The binder covers a largely helical face of a thiol oxidase from a viral metagenome, where hydrophobic side chains lie among polar and charged ones, with loops on either side. The binder is a 75-residue miniprotein, and the target sequence may be just one domain of the enzyme.

Target sequence: MSPSQWGPPTWIFIHTLVAKIKDDQFPAIGQQVISHIIQICMFLPCPECSIHAKQFWTNVNTKNIQSKQDLINLIFVFHNSINKRRGVRPFKYVDLQYYDTLNLIETFNNFARNFNTNGNMKLLTESFHRGRLLQTLRVWLMSNLSKFNL

Starting binder: NEEYEKLIKEVIDYAEDFAARIGFPGVTFIVDRENKTVTLRTADGDEDTESVGLYDDIDEEIINAILADAFDLRN

Here is the predicted structure of the unmutated complex.
């Protein structure tokens, strides 16, 4: 599975997840959202891609993210750090408005469909971890839907 | 005008505070409106300059440049 197939759905879900957090719910769920995003990055369908994402999250102090807007900005910076490493055109800040228009459940389903694919069946251990990650994330998301604007 | 300069200062103040809070203290940002550039300067004195916006929304382009560059010099 090439990054062009799983990458865009993954970014769309991550940005939409953050954008849909209700402002008054960020204290309750914000750190959990960060934790799930980091877990997605640990098990990307490309081990080399996971290395770059790990480097970013190792260098960032996430404990000081205190608002939804801070988290939106952190993910924007993260996305562009990856784009720069890949030599891809920078993601523009104005494009963040797009995620406000999406449906969170639809973006999750599209992400999940593309995240755990047969492209990595030769790496059975990683495929198992991605499956468990998706199940855990799905249960968590459904349990916390009231904290998001769908 | 003074209102525009105040807004740019508020954006820079936020960006410098944000960078410090996420682990990059001492980062400063320098805006050159005539050339439409933003320069990130690290505590060690390294600089990286990026061209920003050719359009009316320079505030958003400045935010883009400041936040996108916050981590380029730290990896």
């Amino acid at each position: 599975m090439s990054p062009s197939q799983w990458g865009p759905p993954t970014w769309i879900f991550i940005h939409t997840l953050v954008a849909k957090i209700k402002d008054d719910q960020f204290p309750a769920i914000g750190q959990q959202v960060i934790s799930h995003i980091i877990q997605i990055c640990m098990f990307l369908p490309c081990p080399e891609c996971s290395i770059h994402a790990k480097q970013f999250w190792t260098n960032v102090n996430t404990k000081n993210i205190q608002s939804k807007q801070d988290l939106i900005n952190l993910i924007f910076v993260f996305h562009n750090s990856i784009n720069k490493r890949r030599g891809v055109r920078p993601f523009k800040y104005v494009d963040l408005q797009y995620y406000d228009t999406l449906n969170l459940i639809e973006t999750f389903n599209n992400f999940a469909r593309n995240f755990n694919t047969n492209g990595n069946m030769k790496l059975l251990t990683e495929s198992f971890h991605r499956g468990r990650l998706l199940q855990t994330l799905r249960v968590w998301l459904m349990s916390n839907l009231s904290k998001f604007n769908l | 005008n003074e209102e525009y300069e105040k807004l740019i200062k508020e954006v820079i103040d936020y960006a410098e505070d944000f960078a410090a809070r996420i682990g990059f203290p001492g980062v400063t940002f320098i805006v050159d409106r005539e050339n439409k550039t933003v320069t990130l300067r690290t505590a060690d004195g390294d600089e990286d300059t990026e061209s920003v916006g050719l359009y009316d929304d320079i505030d958003e382009e400045i935010i883009n440049a400041i936040l996108a560059d916050a981590f380029d010099l730290r990896n």

All structures and outcomes here are computed predictions about the interface, and none is measured. Each mutant is made from and compared with the template, the best design so far.

Q: Binder Asn64, in helix 2, rests against target Phe76, Lys92 and Tyr93 and hydrogen-bonds to the Tyr93 backbone. With Asn64 to Leu, does predicted binding match, exceed or fall short of the template's?

A: It exceeds it. Leucine gives up the hydrogen bond and packs against target Asn73, Phe76 and Val77, while binder Glu61 gains contact with Tyr93. A nonpolar side chain probably suits this partly hydrophobic patch better than an amide. Leu64 enters the template.

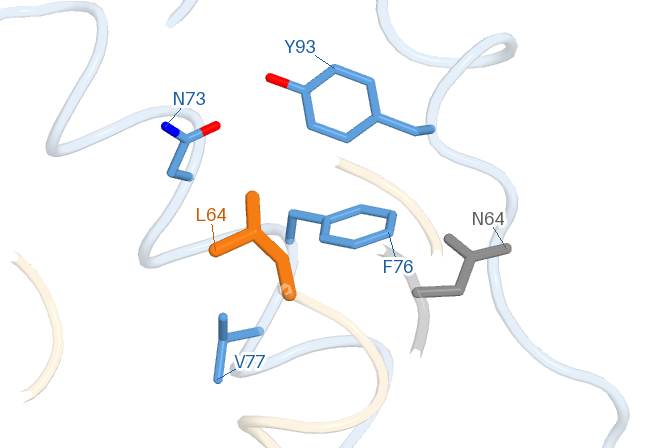
Asn64 to Leu beside target Asn73, Phe76, Val77 and Tyr93, with the old side chain gray, the new one orange and target residues blue. Each close-up shows one of several predicted models, with close polar atoms joined by dashes; a bond that most other predictions lack is treated as absent in the text.

Q: Binder Arg21, in helix 1, forms a salt bridge with target Asp70 and hydrogen bonds with target Asn64. Is the Arg21 to His mutant predicted to be a poorer binder?

A: Yes, far poorer, with no reliable placement on the target. Histidine is shorter and mostly uncharged, so it probably cannot replace arginine's reach or its pairing with Asp70.

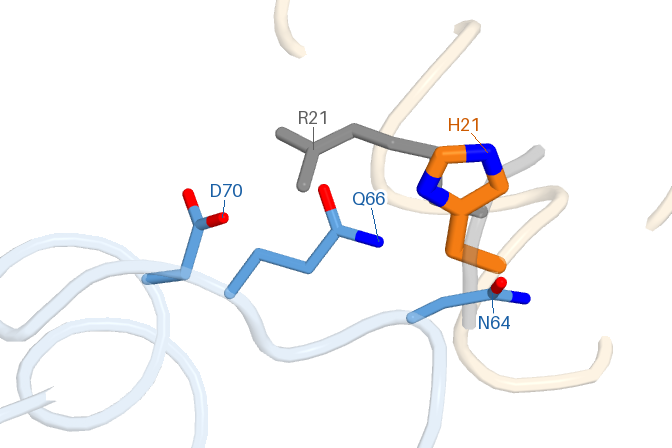
Arg21 to His, with target Asn64, Gln66 and Asp70.

Q: In binder helix 1, Tyr14 hydrogen-bonds to target Asp70 and Asn73, and Phe18 lies against Asp70, Asn73 and Leu74. Imagine Tyr14 to Phe together with Phe18 to Ala. How would predicted affinity compare?

A: It is much lower, and the binding arrangement becomes uncertain. One edit removes a hydroxyl and the other a whole ring, and this mutant alone cannot separate their effects.

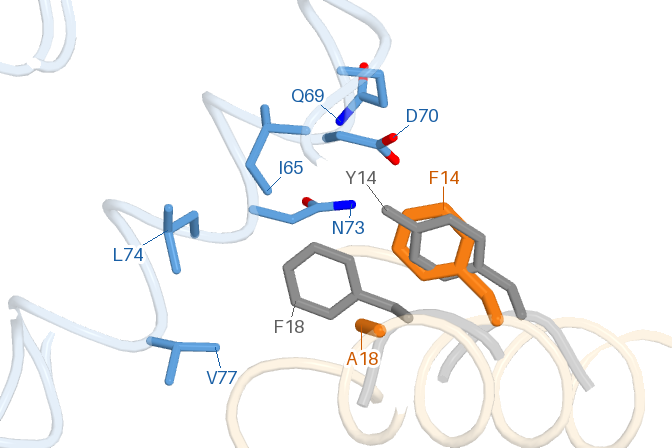
Tyr14 to Phe and Phe18 to Ala, overlaid on the template's pose near target Asp70, Asn73 and Leu74.

Q: Binder Phe18 to Asn, by itself, replaces the ring that meets target Asp70, Asn73 and Leu74. Does the mutant keep, surpass or miss the template's predicted binding?

A: It misses by a wide margin, and no dependable complex emerges. A small polar amide probably cannot cover the nonpolar surface around Leu74 as the ring does.

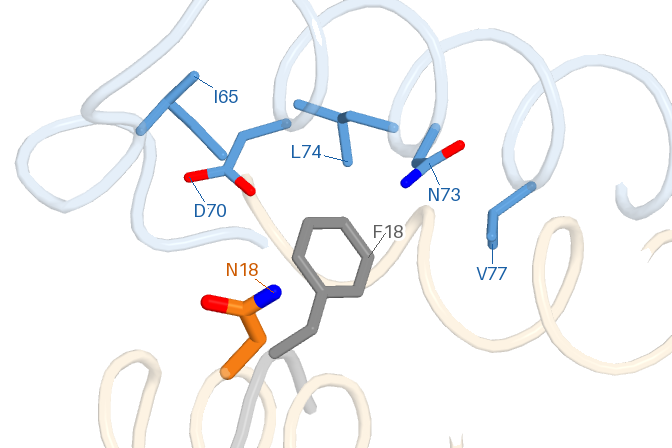
Phe18 to Asn, overlaid on the template's pose near target Ile65, Asp70, Asn73 and Leu74.

Q: Binder Arg21 engages target Asn64 and Asp70, and its neighbor Ile22 makes a backbone hydrogen bond to the backbone of target Asn61. Do Arg21 to Leu and Ile22 to Leu together weaken predicted binding?

A: Yes, greatly, and the binder's position is left in doubt. Losing the salt bridge would fit the histidine result, although the edit at 22 may also contribute.

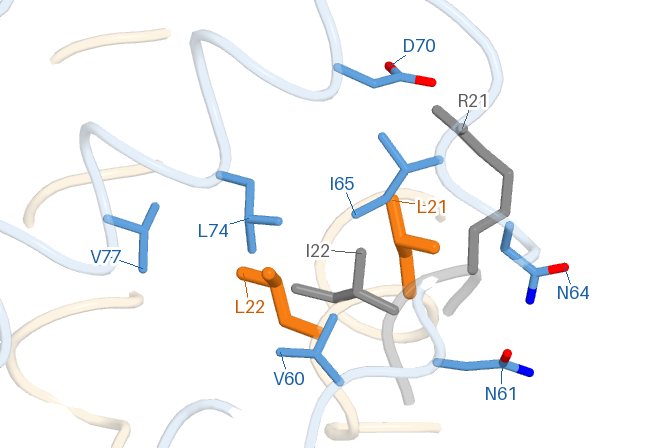
Arg21 to Leu and Ile22 to Leu, with target Asn61, Asn64, Asp70 and Leu74.

Q: Binder Phe18 sits against target Asp70, Asn73 and Leu74, while Glu60, in helix 2, touches and hydrogen-bonds to target Tyr93. Suppose we make Phe18 to Met and Glu60 to Phe. What happens to predicted affinity?

A: It drops sharply, with no trustworthy binding mode. Flexible methionine may imitate a flat ring poorly, and phenylalanine cannot make glutamate's hydrogen bond. Either edit could be responsible.

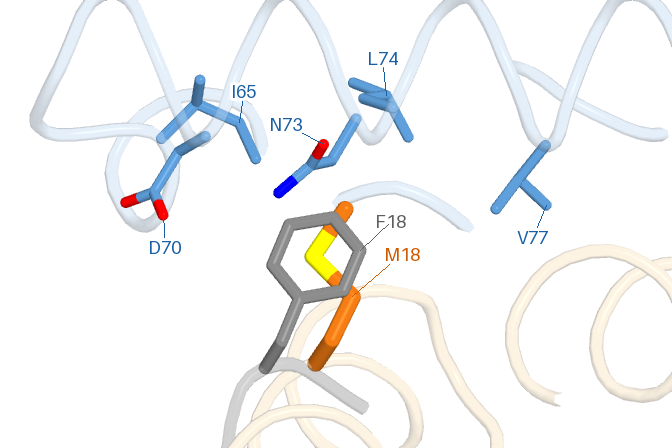
Phe18 to Met, with target Ile65, Asp70, Asn73, Leu74 and Val77.

Q: Binder Tyr14 to Asp changes the residue that hydrogen-bonds to target Asp70 and Asn73. Is predicted binding retained, exceeded or reduced?

A: It is retained, although Asp14 makes no lasting contact with the target. The tyrosine's hydrogen bonds seem dispensable, which points toward Phe18 as the likelier problem when both were edited. The template keeps Tyr14.

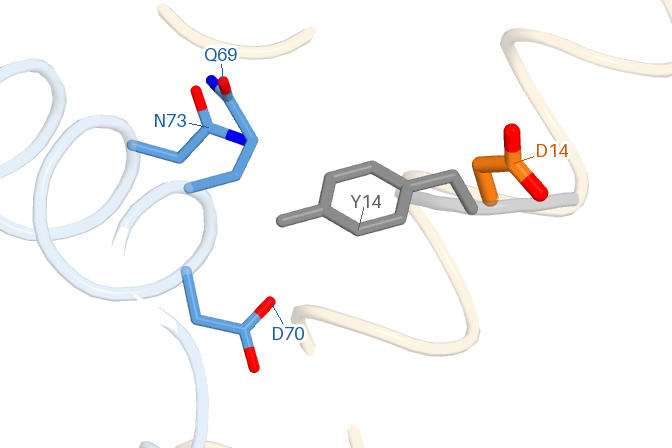
Tyr14 to Asp, with target Gln69, Asp70 and Asn73.

Q: In binder helix 2, Glu61 touches target Lys92 and Tyr93 and forms a salt bridge with the lysine, while Ala65 only grazes Phe76 and Asn80. Do Glu61 to Asp and Ala65 to Asn make a poorer binder in the prediction?

A: No, a far better one. Asp61 keeps the salt bridge and adds a hydrogen bond to the Tyr93 backbone. Asn65 hydrogen-bonds to Asn80, reaches Lys84 through a backbone hydrogen bond and touches Pro90. Binder Leu64 now meets Tyr93 too. Short polar side chains appear to fit this stretch well, though neither edit can be credited alone. Both enter the template.

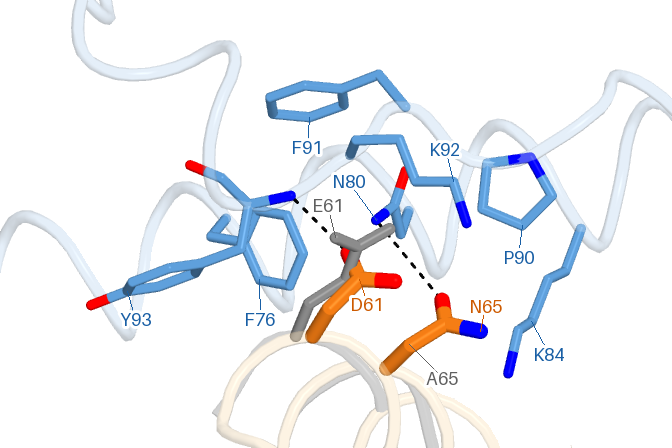
Glu61 to Asp and Ala65 to Asn, with target Asn80, Lys84, Pro90, Lys92 and Tyr93.

Q: Binder Asp69, in helix 2, lies against target Lys84 and forms a salt bridge with it. Picture a version differing only by Asp69 to Asn. How would its predicted affinity compare?

A: It is roughly unchanged. Asn69 only brushes Lys84, and the bond between binder Asn65 and that lysine also goes. The charge pair apparently adds little, and the template keeps Asp69.

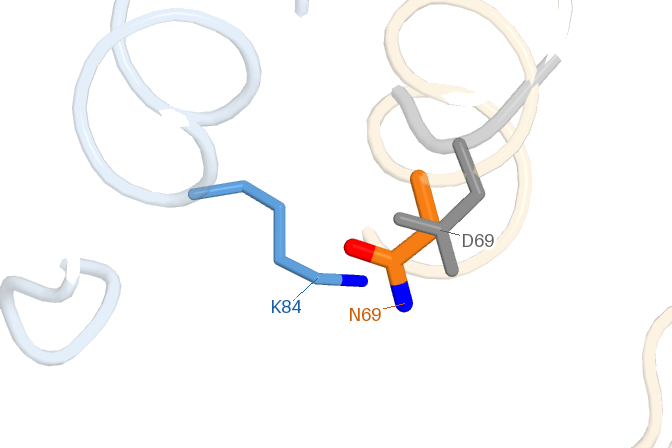
Asp69 to Asn, with target Lys84.

Q: Binder Asp56 sits in a loop and has no consistent contact with the target. Does Asp56 to Asn leave predicted binding level with, above or below the template's?

A: Below it. Asn56 makes no regular contact either, so the contacts do not explain the loss. An effect on the loop or on overall charge is possible.

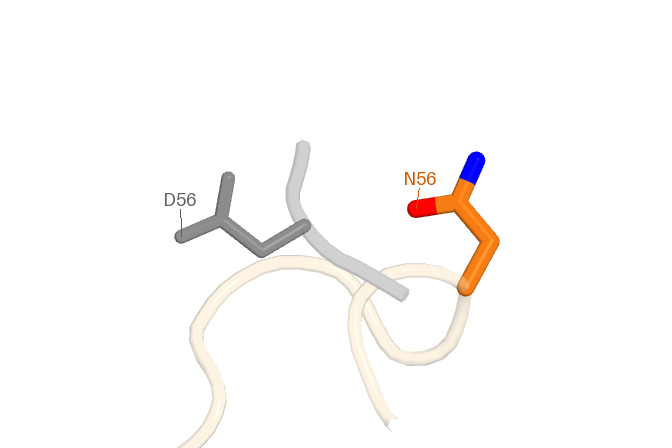
Asp56 to Asn, with no target residue near enough to draw.

Q: Binder Phe18 contacts target Asp70, Asn73 and Leu74, and Asp72, in helix 2, forms a salt bridge with target Arg85. Is the mutant with Phe18 to Arg and Asp72 to Gly predicted to bind less well?

A: Yes, much less well, and its placement is unreliable. Arginine would bring charge to a partly nonpolar site, and glycine can loosen a helix. The two effects cannot be separated here.

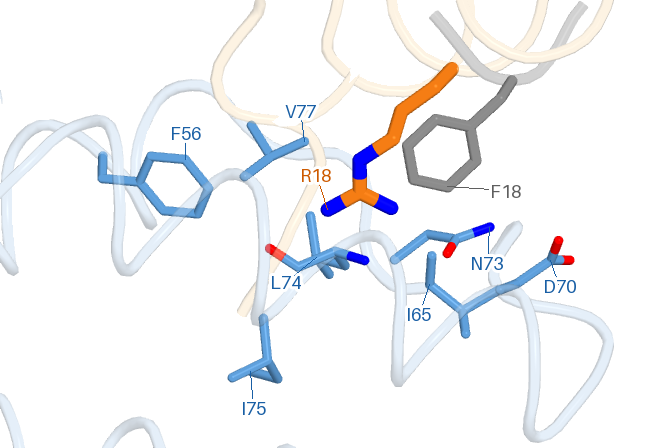
Phe18 to Arg, overlaid on the template's pose near target Ile65, Asp70, Asn73 and Leu74.

Q: Binder Ile22 bonds to target Asn61, backbone to backbone. Imagine Ile22 to Tyr alone. Where would predicted affinity stand?

A: Far lower, with no convincing arrangement of the complex. Tyrosine has the same backbone groups, so its bulk is the likelier trouble, perhaps crowding the target loop.

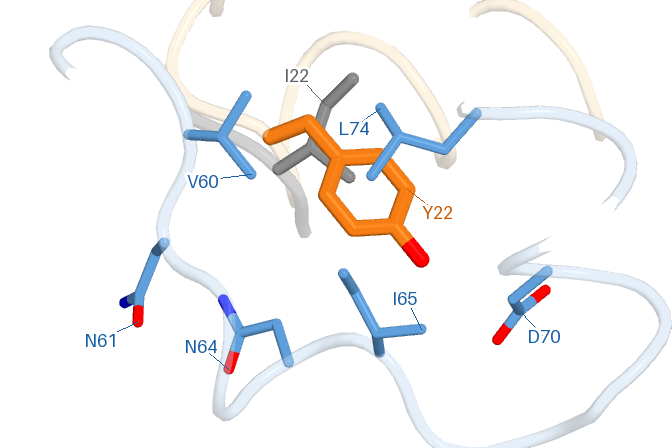
Ile22 to Tyr, with target Val60, Asn61, Ile65 and Leu74.

Q: Binder Phe18 to Tyr adds a hydroxyl to the ring lying against target Asp70, Asn73 and Leu74. Does predicted binding hold, rise or fall?

A: It falls a long way. Tyr18 hydrogen-bonds to the backbone of Asp70 and Leu74 and still touches Asp70 and Asn73, but no longer packs against Leu74. The site seems to need a snug nonpolar ring, and new hydrogen bonds do not compensate.

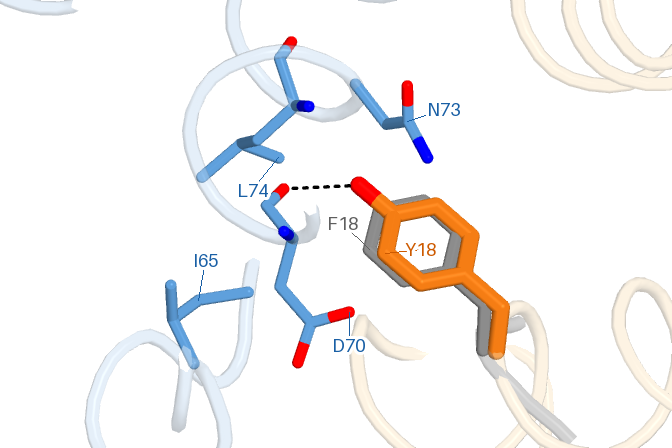
Phe18 to Tyr, with target Ile65, Asp70, Asn73 and Leu74.

Q: Binder Asp69 to Met replaces the acid paired with target Lys84. Is this a poorer binder in the prediction?

A: Yes, far poorer. Met69 still touches Lys84, but the salt bridge and binder Asn65's bond to the lysine disappear. Asparagine loses both without harm, so methionine's length or nonpolar character is the more plausible cause.

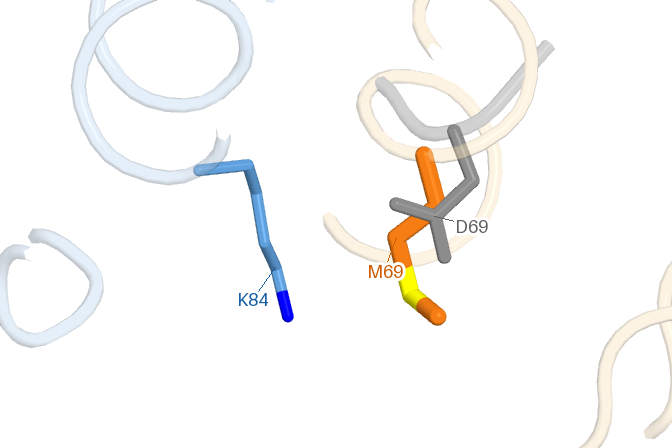
Asp69 to Met, with target Lys84.

Q: Binder Asp72 forms a salt bridge with target Arg85. Consider Asp72 to Ala alone. How would predicted affinity compare with the template's?

A: It is higher. Ala72 settles against target Ser81 and Lys84, and its backbone hydrogen-bonds to Arg85. The gain comes even though binder Asn65 and Asp69 lose their bonds to Lys84. A small, helix-favoring residue probably allows a closer fit here. Ala72 enters the template.

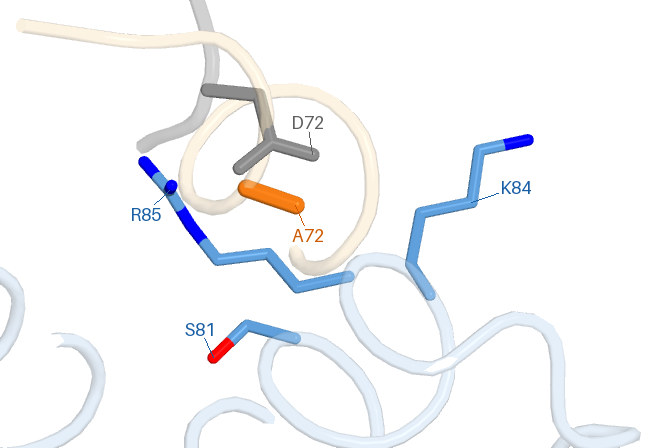
Asp72 to Ala, with target Ser81, Lys84 and Arg85.

Q: Binder Leu64 packs against target Asn73, Phe76, Val77 and Tyr93. Does Leu64 to Met match, exceed or fall short of the template's predicted binding?

A: It roughly matches it. Met64 keeps these neighbors except Val77. Elsewhere, binder Ile22 gains packing with Leu74 and Val77 but loses its bond to Asn61, and binder Asp61 loses Lys92. The patch seems to accept either nonpolar side chain, and the template keeps Leu64.

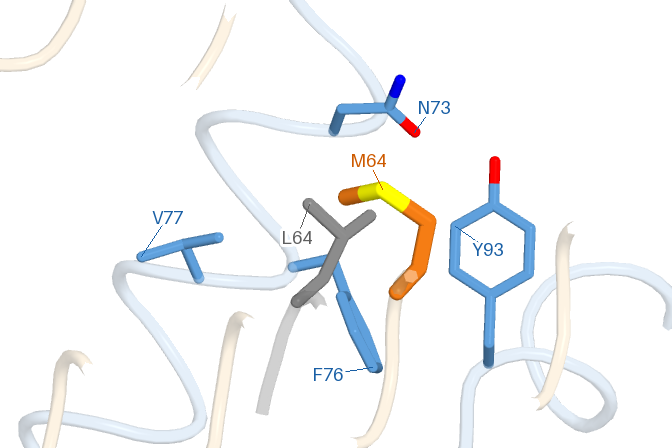
Leu64 to Met, with target Asn73, Phe76, Val77 and Tyr93.

The best design overall carries Glu61 to Asp, Asn64 to Leu, Ala65 to Asn and Asp72 to Ala. It is predicted to bind far better than the starting design, with a confidently modelled interface.

Final binder: NEEYEKLIKEVIDYAEDFAARIGFPGVTFIVDRENKTVTLRTADGDEDTESVGLYDDIDEDIILNILADAFALRN

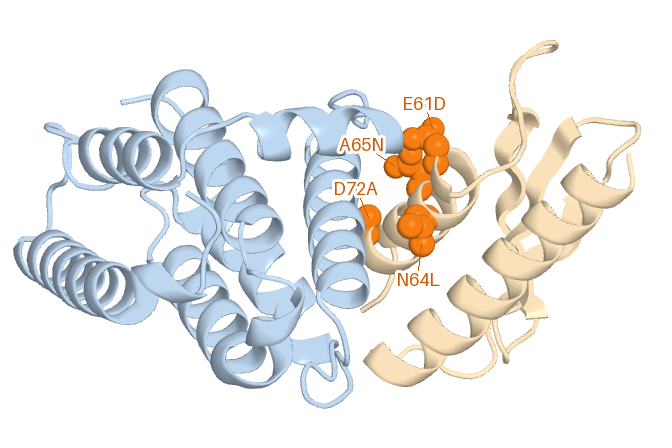
The final complex, with the target pale blue, the binder pale orange and side chains that differ from the start as orange spheres.

In binder helix 1, the predictions favor phenylalanine at 18 against target Leu74, arginine at 21 paired with target Asp70, and isoleucine over bulky tyrosine at 22. Position 14 can do without its hydrogen bonds.

In helix 2, they favor leucine or methionine at 64 against target Phe76 and Tyr93, the combination of Asp61 and Asn65 facing target Lys92, Tyr93 and Asn80, a short polar residue at 69, and alanine at 72. Binder Ala68 and Phe71 also pack against the target around Val77, but their importance is untested.

The predictions argue against replacing binder Phe18, even with tyrosine, against giving up Arg21, and against methionine at 69 or asparagine at 56. Near target Lys84 and Arg85, they favor a compact fit over keeping every salt bridge.